# Reading a nanobody's interface with an aldolase

A phenylalanine sits on one of the target's helices, its aromatic ring right next door to an arginine. What should a binder offer a surface that mixes greasy and charged side chains so closely?

The target is an aldolase from Hyphomicrobiales, possibly just one domain of it: MSGSIFTDRERAFEAAYVQQEAARFRVIARRNRMLAAWAADLLGRDDLEIYASEVIAADFTHAGHDDVLKKLMRDFAEGGVNIDEETVRTKMQALLQAASRQSEQI

The starting nanobody is: QVQLQESGGGLVQPGGSLRLSCAASGSVSSLFITGWYRQAPGKQRELVAAIVRTGITAYADSVKGRFTISRDNAKNTVYLQMNSLKPEDTAVYYCTALDFDGDYDYWGQGTQVTVSS

Modelled complex:
């Protein structure tokens, strides 16, 4: 009872963790690409691949995911886009949900 | 449509160096982000480093200053130079890649890196 049950739980935990991490990688990349497209449109940028790479780099360069929000707010301020932080947070959450719906494949 | 092949893993002493390679073949023009994840037994798989098609790089805090990711576009190969290796760097290292639309992620088979005296 005890040994077999613990082995099954350990295996299930590892499998769920691996699937969650792989889905997180793809979901975050999709979210950041969609977020970059949204922000680039507001900023009037037509260099989407370059802007998307900047957003992705902000996400990976520092601890925590608040660095993407900070980058967007800085870019909007420098680009004359009048948008408050709560609106950006709401958009980030909506795009995370949208990116998650596309993660079922594979 | 994309195949990733890792190489360069092995056994190394603490403080040593290794260089991992990830060769991509197939429909490689669609790839936007290529990077490395690692997983130690019983641990979470974690992002190590990534390089975007535009050349921008990103690193996990635990490897900054010690690891360098780079790309040779002529060979469709991404490298991870790992210096000042520590026992906690022991893991299977996986090359990963994602296309620009994010519809597919690709994973290599993994290469073992063992840091032990």
């Amino acid at each position: 009872m005890s040994g077999s049950i613990f082995t099954d739980r350990e295996r299930a935990f590892e499998a769920a963790y691996v699937q969650q991490e792989a889905a997180r990688f793809r979901v975050i990349a999709r979210r950041n690409r969609m977020l970059a497209a949204w922000a680039a449109d507001l900023l009037g940028r037509d260099d989407l691949e370059i802007y998307a790479s900047e957003v992705i780099a902000a996400d990976f360069t520092h601890a925590g995911h608040d660095d993407v929000l900070k980058k967007l707010m800085r870019d909007f301020a420098e680009g004359g886009v009048n948008i408050d932080e709560e609106t950006v947070r709401t958009k980030m959450q909506a795009l995370l949900q949208a990116a998650s719906r596309q993660s079922e494949q594979i | 449509q994309v195949q990733l092949q890792e190489s360069g893993g092995g056994l190394v002493q603490p403080g040593g160096s290794l260089r991992l390679s990830c060769a991509a073949s197939g429909s490689v023009s669609s790839l936007f982000i290529t990077g490395w994840y690692r997983q130690a037994p019983g641990k979470q798989r974690e992002l190590v480093a990534a390089i975007v098609r535009t050349g921008i790089t990103a690193y996990a805090d635990s490897v900054k200053g010690r690891f360098t990711i780079s790309r040779d576009n002529a060979k469709n190969t991404v490298y991870l130079q790992m210096n000042s290796l520590k026992p906690e760097d022991t893991a299977v290292y996986y090359c990963t890649a994602l296309d620009f639309d994010g519809d597919y992620d690709y994973w290599g088979q993994g290469t073992q890196v063992t840091v032990s005296s």

None of these binders has been made or assayed, so every structure and every effect on binding is a prediction. Residues are numbered sequentially along each chain, without an antibody scheme. Each step makes replacements in the best binder so far, called the reference.

## Step 1: L98M, D101Y and D105E

What happens when CDR3 takes L98M, D101Y and D105E together?

Result: Predicted affinity is higher, and this becomes the reference. The starting nanobody has no reliable placement, but now M98 rests against the target's F25, R26 and A29. Y101 lies against target R33 and hydrogen-bonds to it through the backbone, while E105 forms a salt bridge with target R26. No single replacement can claim the gain.

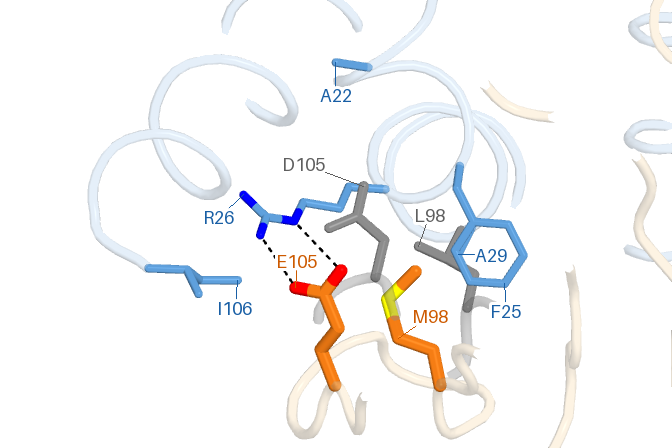
L98M and D105E near target F25, R26 and A29, with old side chains gray, new ones orange and target residues blue. These views use one predicted model apiece and draw its polar contacts as dashes; the text counts only contacts that most of the models share.

## Step 2: T96D and Y101R

How do the new CDR3 charges of T96D and Y101R fare?

Result: Predicted affinity is about the same, so the reference stays. T96 lay against target F25, whereas D96 only grazes target R26. R101 keeps the backbone bond to target R33 without the tyrosine's packing. A new salt bridge from binder E105 to target R30 may help offset these losses.

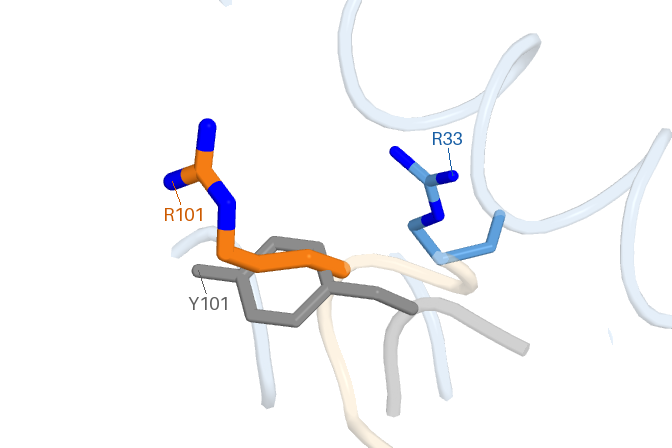
Y101R beside target R33.

## Step 3: I33F and A58R

What about I33F in CDR1 with A58R in CDR2?

Result: The pair is predicted to bind far worse and is dropped. In the reference, I33 meets target F25 and A58 meets target F60; the variant cannot be placed with confidence. Larger side chains may crowd those rings, though either replacement could be responsible.

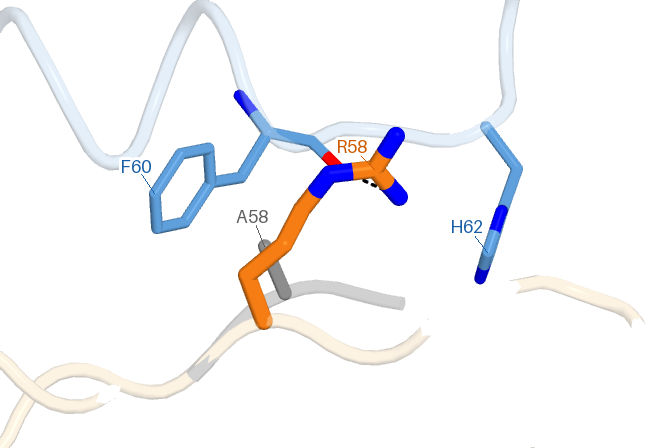
A58R with target F60 and H62.

## Step 4: A50S

What does A50S do in CDR2?

Result: It is predicted to diminish binding sharply, and the reference stands. The alanine's methyl group touched target F60, and with serine no dependable complex emerges. A likely reason is the cost of burying a hydroxyl against a nonpolar ring.

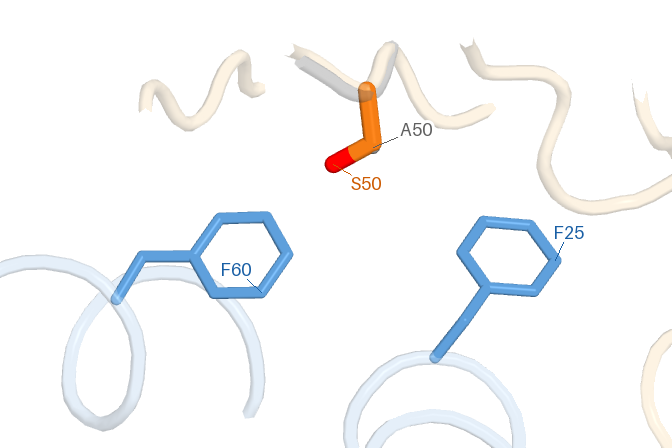
A50S, laid onto the reference's pose, with target F25 and F60.

## Step 5: A50I

And A50I, at the same position?

Result: Predicted affinity is much higher, giving a new reference. I50 keeps the contact with target F60 and reaches target F25 too. Read alongside serine and alanine, isoleucine suggests a hydrophobic space that rewards being filled.

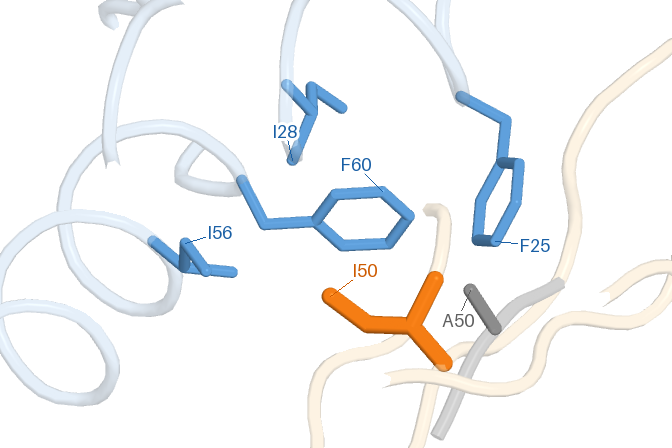
A50I among target F25, I28, I56 and F60.

## Step 6: Y59G, A97L and G102N

How does the binder take Y59G in CDR2, with A97L and G102N in CDR3?

Result: It is predicted to bind far worse, and none is kept. Y59 only brushed target F60, A97 only brushed target F25, and G102 made a backbone hydrogen bond to target R30. The variant has no trustworthy placement, and the old contacts do not single out a cause.

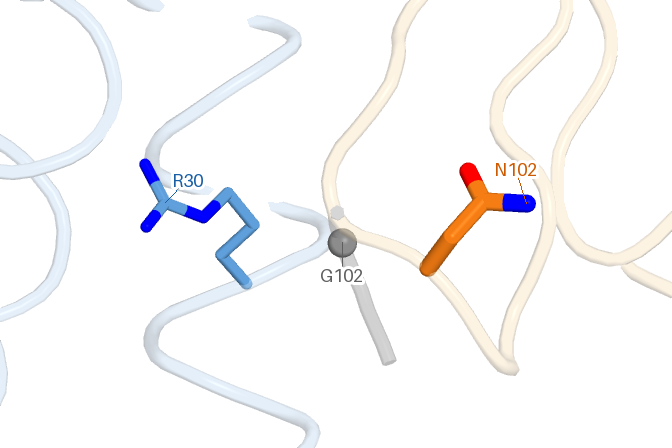
G102N, superimposed on the reference's pose, with target R30.

## Step 7: G102R

What if position 102 changes alone, as G102R?

Result: Predicted affinity is far lower, so glycine stays. Where G102 bonded through its backbone to target R30, there is now no convincing complex. Bringing a positive charge up to the target's arginines plausibly causes repulsion.

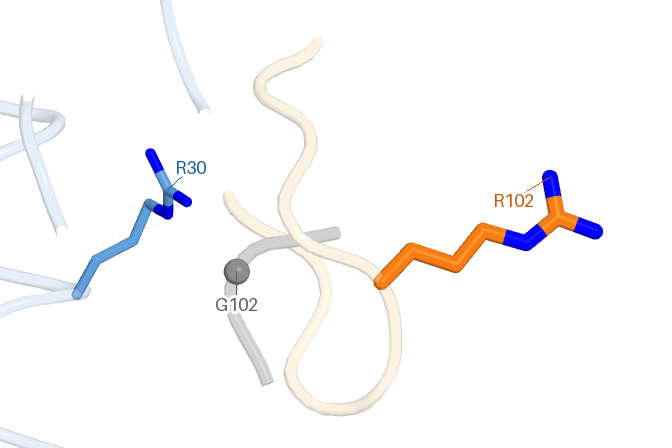
G102R, laid onto the reference's pose, with target R30.

## Step 8: T34F, I50L and E105D

Where do T34F, I50L and E105D, one in each CDR, lead?

Result: Together they are predicted to diminish binding greatly, and are discarded. F34 finds no steady partner, where threonine grazed target F25. L50 keeps target F60 but trades F25 for I56, and D105 retains the salt bridge to target R26. Binder Y37 also loses its hydrogen bond to the backbone of F25. A poorer fit around that residue may matter, but the blame cannot be divided.

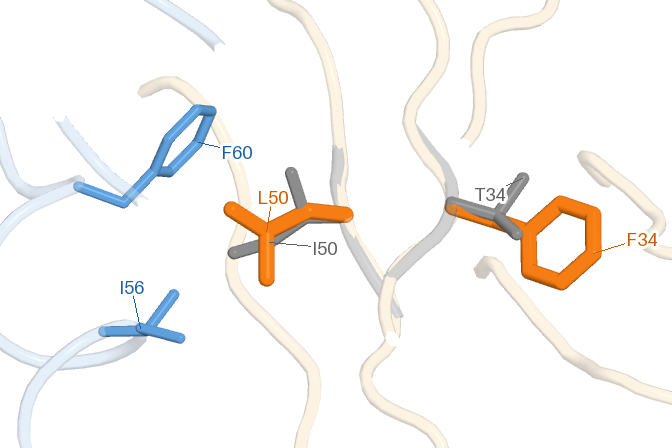
I50L and T34F with target I56 and F60, the old binder laid onto the new pose.

## Step 9: T34M, V52I and T96M

What follows from T34M, V52I and T96M, again spread over the CDRs?

Result: Predicted affinity is lower, and the reference holds. I52 sits more closely on target S53 and I56 than valine did, and M96 still meets target F25, but M34 has no stable contact. Elsewhere, binder F32 leaves target I56, binder I33 leaves target A29, and binder Y37 loses its bond to F25. These losses may outweigh the gains, which include a salt bridge from binder D103 to target R30.

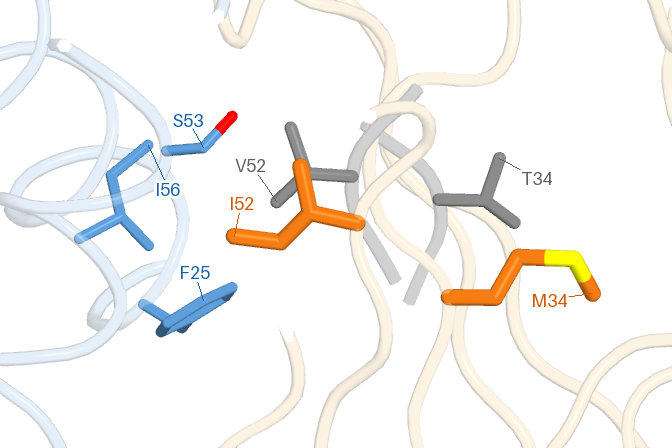
V52I and T34M with target F25, S53 and I56.

## Step 10: F32Y and G102F

What do you expect from F32Y in CDR1 with G102F in CDR3?

Result: The pair is predicted to boost binding and is carried forward. Y32 hydrogen-bonds to the backbone of target E49 and S53, giving up the phenylalanine's contact with target I56. F102 keeps the backbone bond to target R30, adds one to R26, and lies across the target's R26, A29, R30 and I56. The binder shifts, and its Y37 leaves target F25.

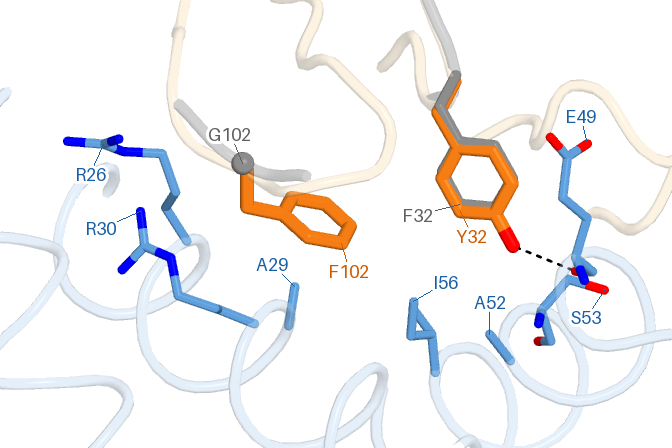
G102F and F32Y with target R26, A29, R30, E49, S53 and I56, the old binder laid onto the new pose.

## Step 11: F102G

What happens if F102G restores the glycine while Y32 stays?

Result: The design is predicted to bind worse, so F102 remains. G102 holds only the backbone bond to target R30, and the binder moves again, its Y37 finding the target's backbone. This isolates a contribution from phenylalanine. Given the earlier asparagine and arginine variants, the position seems to welcome nonpolar bulk, which can lie along the hydrocarbon stems of the target's arginines.

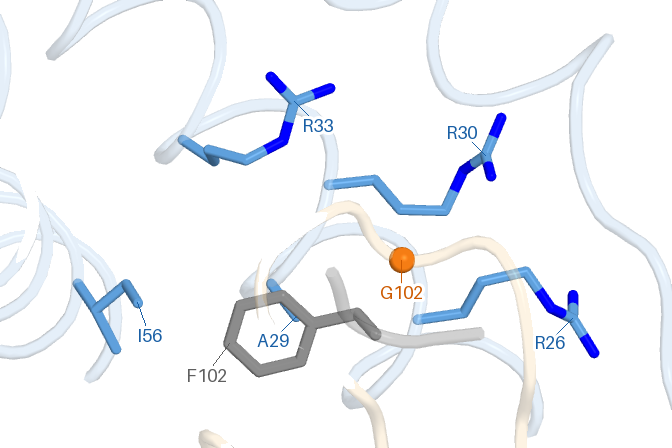
F102G with target R26, A29, R30, R33 and I56.

## Step 12: Y32N

How does CDR1 respond to Y32N?

Result: Predicted affinity is much lower, and tyrosine stays. Y32 leaned on target E49 and bonded to the backbone of E49 and S53; with asparagine, no reliable binding arrangement appears. Asparagine can form hydrogen bonds too, so the missing ingredient is probably the ring's reach and surface.

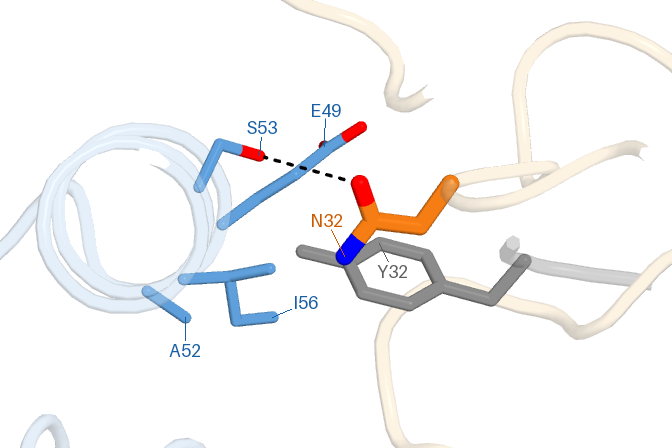
Y32N with target E49, A52, S53 and I56.

## Step 13: Y59D

What does Y59D change in CDR2?

Result: Predicted affinity is essentially unchanged, as is the reference. Y59 skims target F60 and T61, and D59 skims only F60. So marginal a contact presumably leaves little to lose.

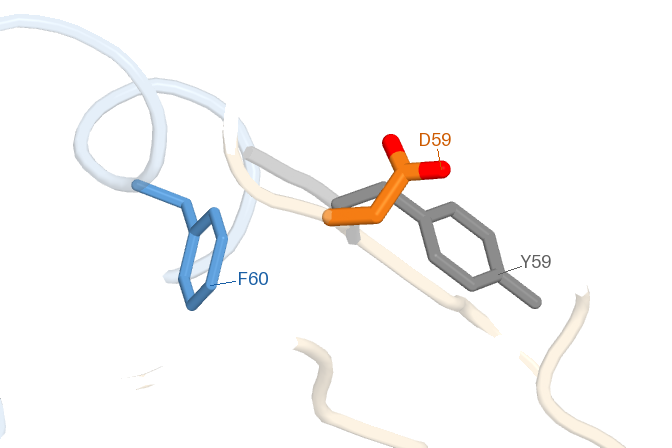
Y59D beside target F60.

## Step 14: R53Y

And R53Y, in the same loop?

Result: This variant is predicted to bind far worse and is set aside. The salt bridge from R53 to target E49 gives way to a hydrogen bond and packing from Y53. Binder Y32 also loses its hold on target E49 and S53. A neutral partner appears to be a poor substitute for the charge pair.

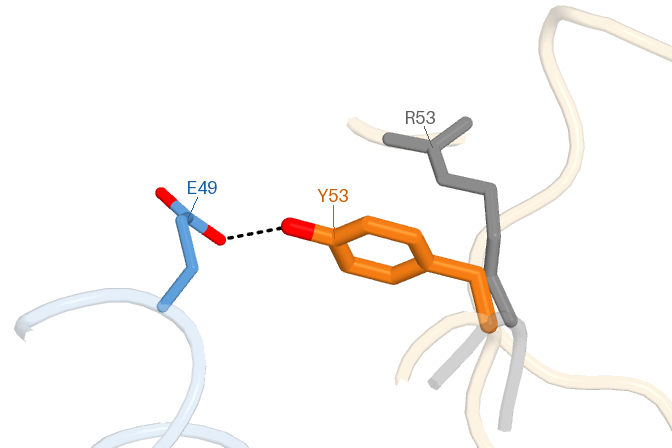
R53Y beside target E49.

## Step 15: Y32F, V52M and Y101M

How do Y32F, V52M and Y101M, one per CDR, work out?

Result: Predicted affinity is higher, and all three enter the reference. F32 still rests on target E49, without the tyrosine's hydrogen bonds. M52 covers target I56 as well as S53, while M101 preserves the backbone bond to target R30 and the contact with R33. Binder F100 gains target A52. Better nonpolar packing may explain the gain, but no replacement is isolated.

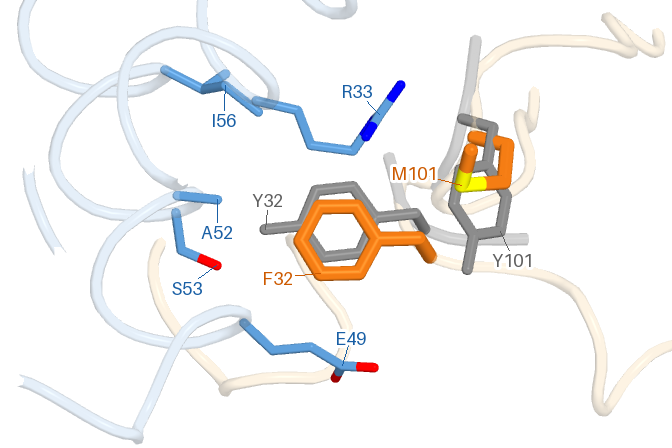
Y32F and Y101M with target R33, E49, A52, S53 and I56.

## Step 16: R53L and T54D

What comes of R53L and T54D, neighbours in CDR2?

Result: They are predicted to diminish binding, and the reference is retained. L53 touches target E49 but cannot form a salt bridge. D54 keeps only target I50, losing the threonine's contacts with E49 and S53, including the hydrogen bond to S53. The more negative loop may suit E49 poorly, though the two effects cannot be separated.

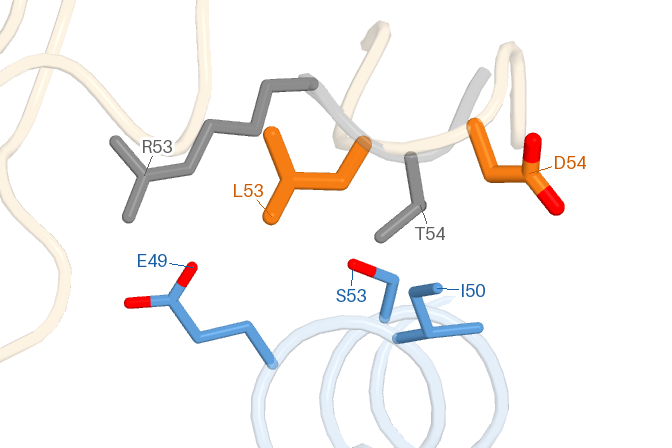
T54D and R53L with target E49, I50 and S53, the old binder laid onto the new pose.

## What does this target want?

The best design overall comes from step 15: QVQLQESGGGLVQPGGSLRLSCAASGSVSSLFITGWYRQAPGKQRELVAIIMRTGITAYADSVKGRFTISRDNAKNTVYLQMNSLKPEDTAVYYCTAMDFMFDYEYWGQGTQVTVSS

It carries A50I, V52M, L98M, D101M, G102F and D105E. It is predicted to bind far better than the start, through a confidently modelled interface.

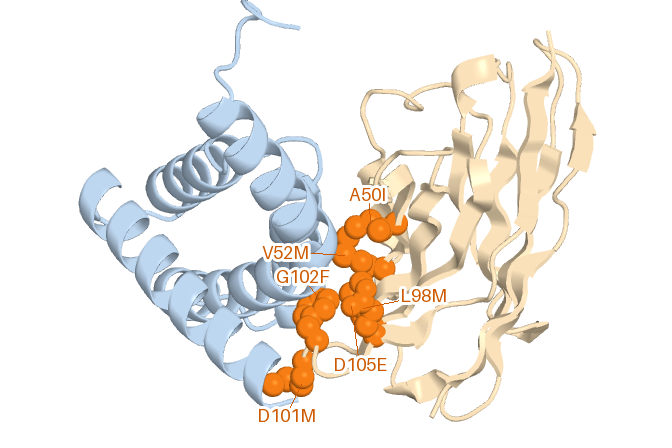
The whole final complex, target pale blue and binder pale orange, with side chains that differ from the start as orange spheres.

Over the target's F25, I56 and F60, the predictions favor nonpolar side chains, supplied by binder I33, framework L47, I50, M52, A58 and M98. The clearest case is position 50, where isoleucine far outdoes alanine and serine falls far below it.

Along the target's R26, R30 and R33, they favor backbone hydrogen bonds from binder residues 100 to 103 and a phenylalanine at 102, with binder E105 pairing with R26. Around target E49 and S53, they favor a binder with an aromatic ring at 32, arginine at 53 and, less certainly, threonine at 54.

The predictions argue against a positive charge at binder position 102, a small polar residue at 32 or 50, and losing the charge at 53. Added bulk at 33, 34 or 58 also looks unpromising, although those replacements appear only in combination with others.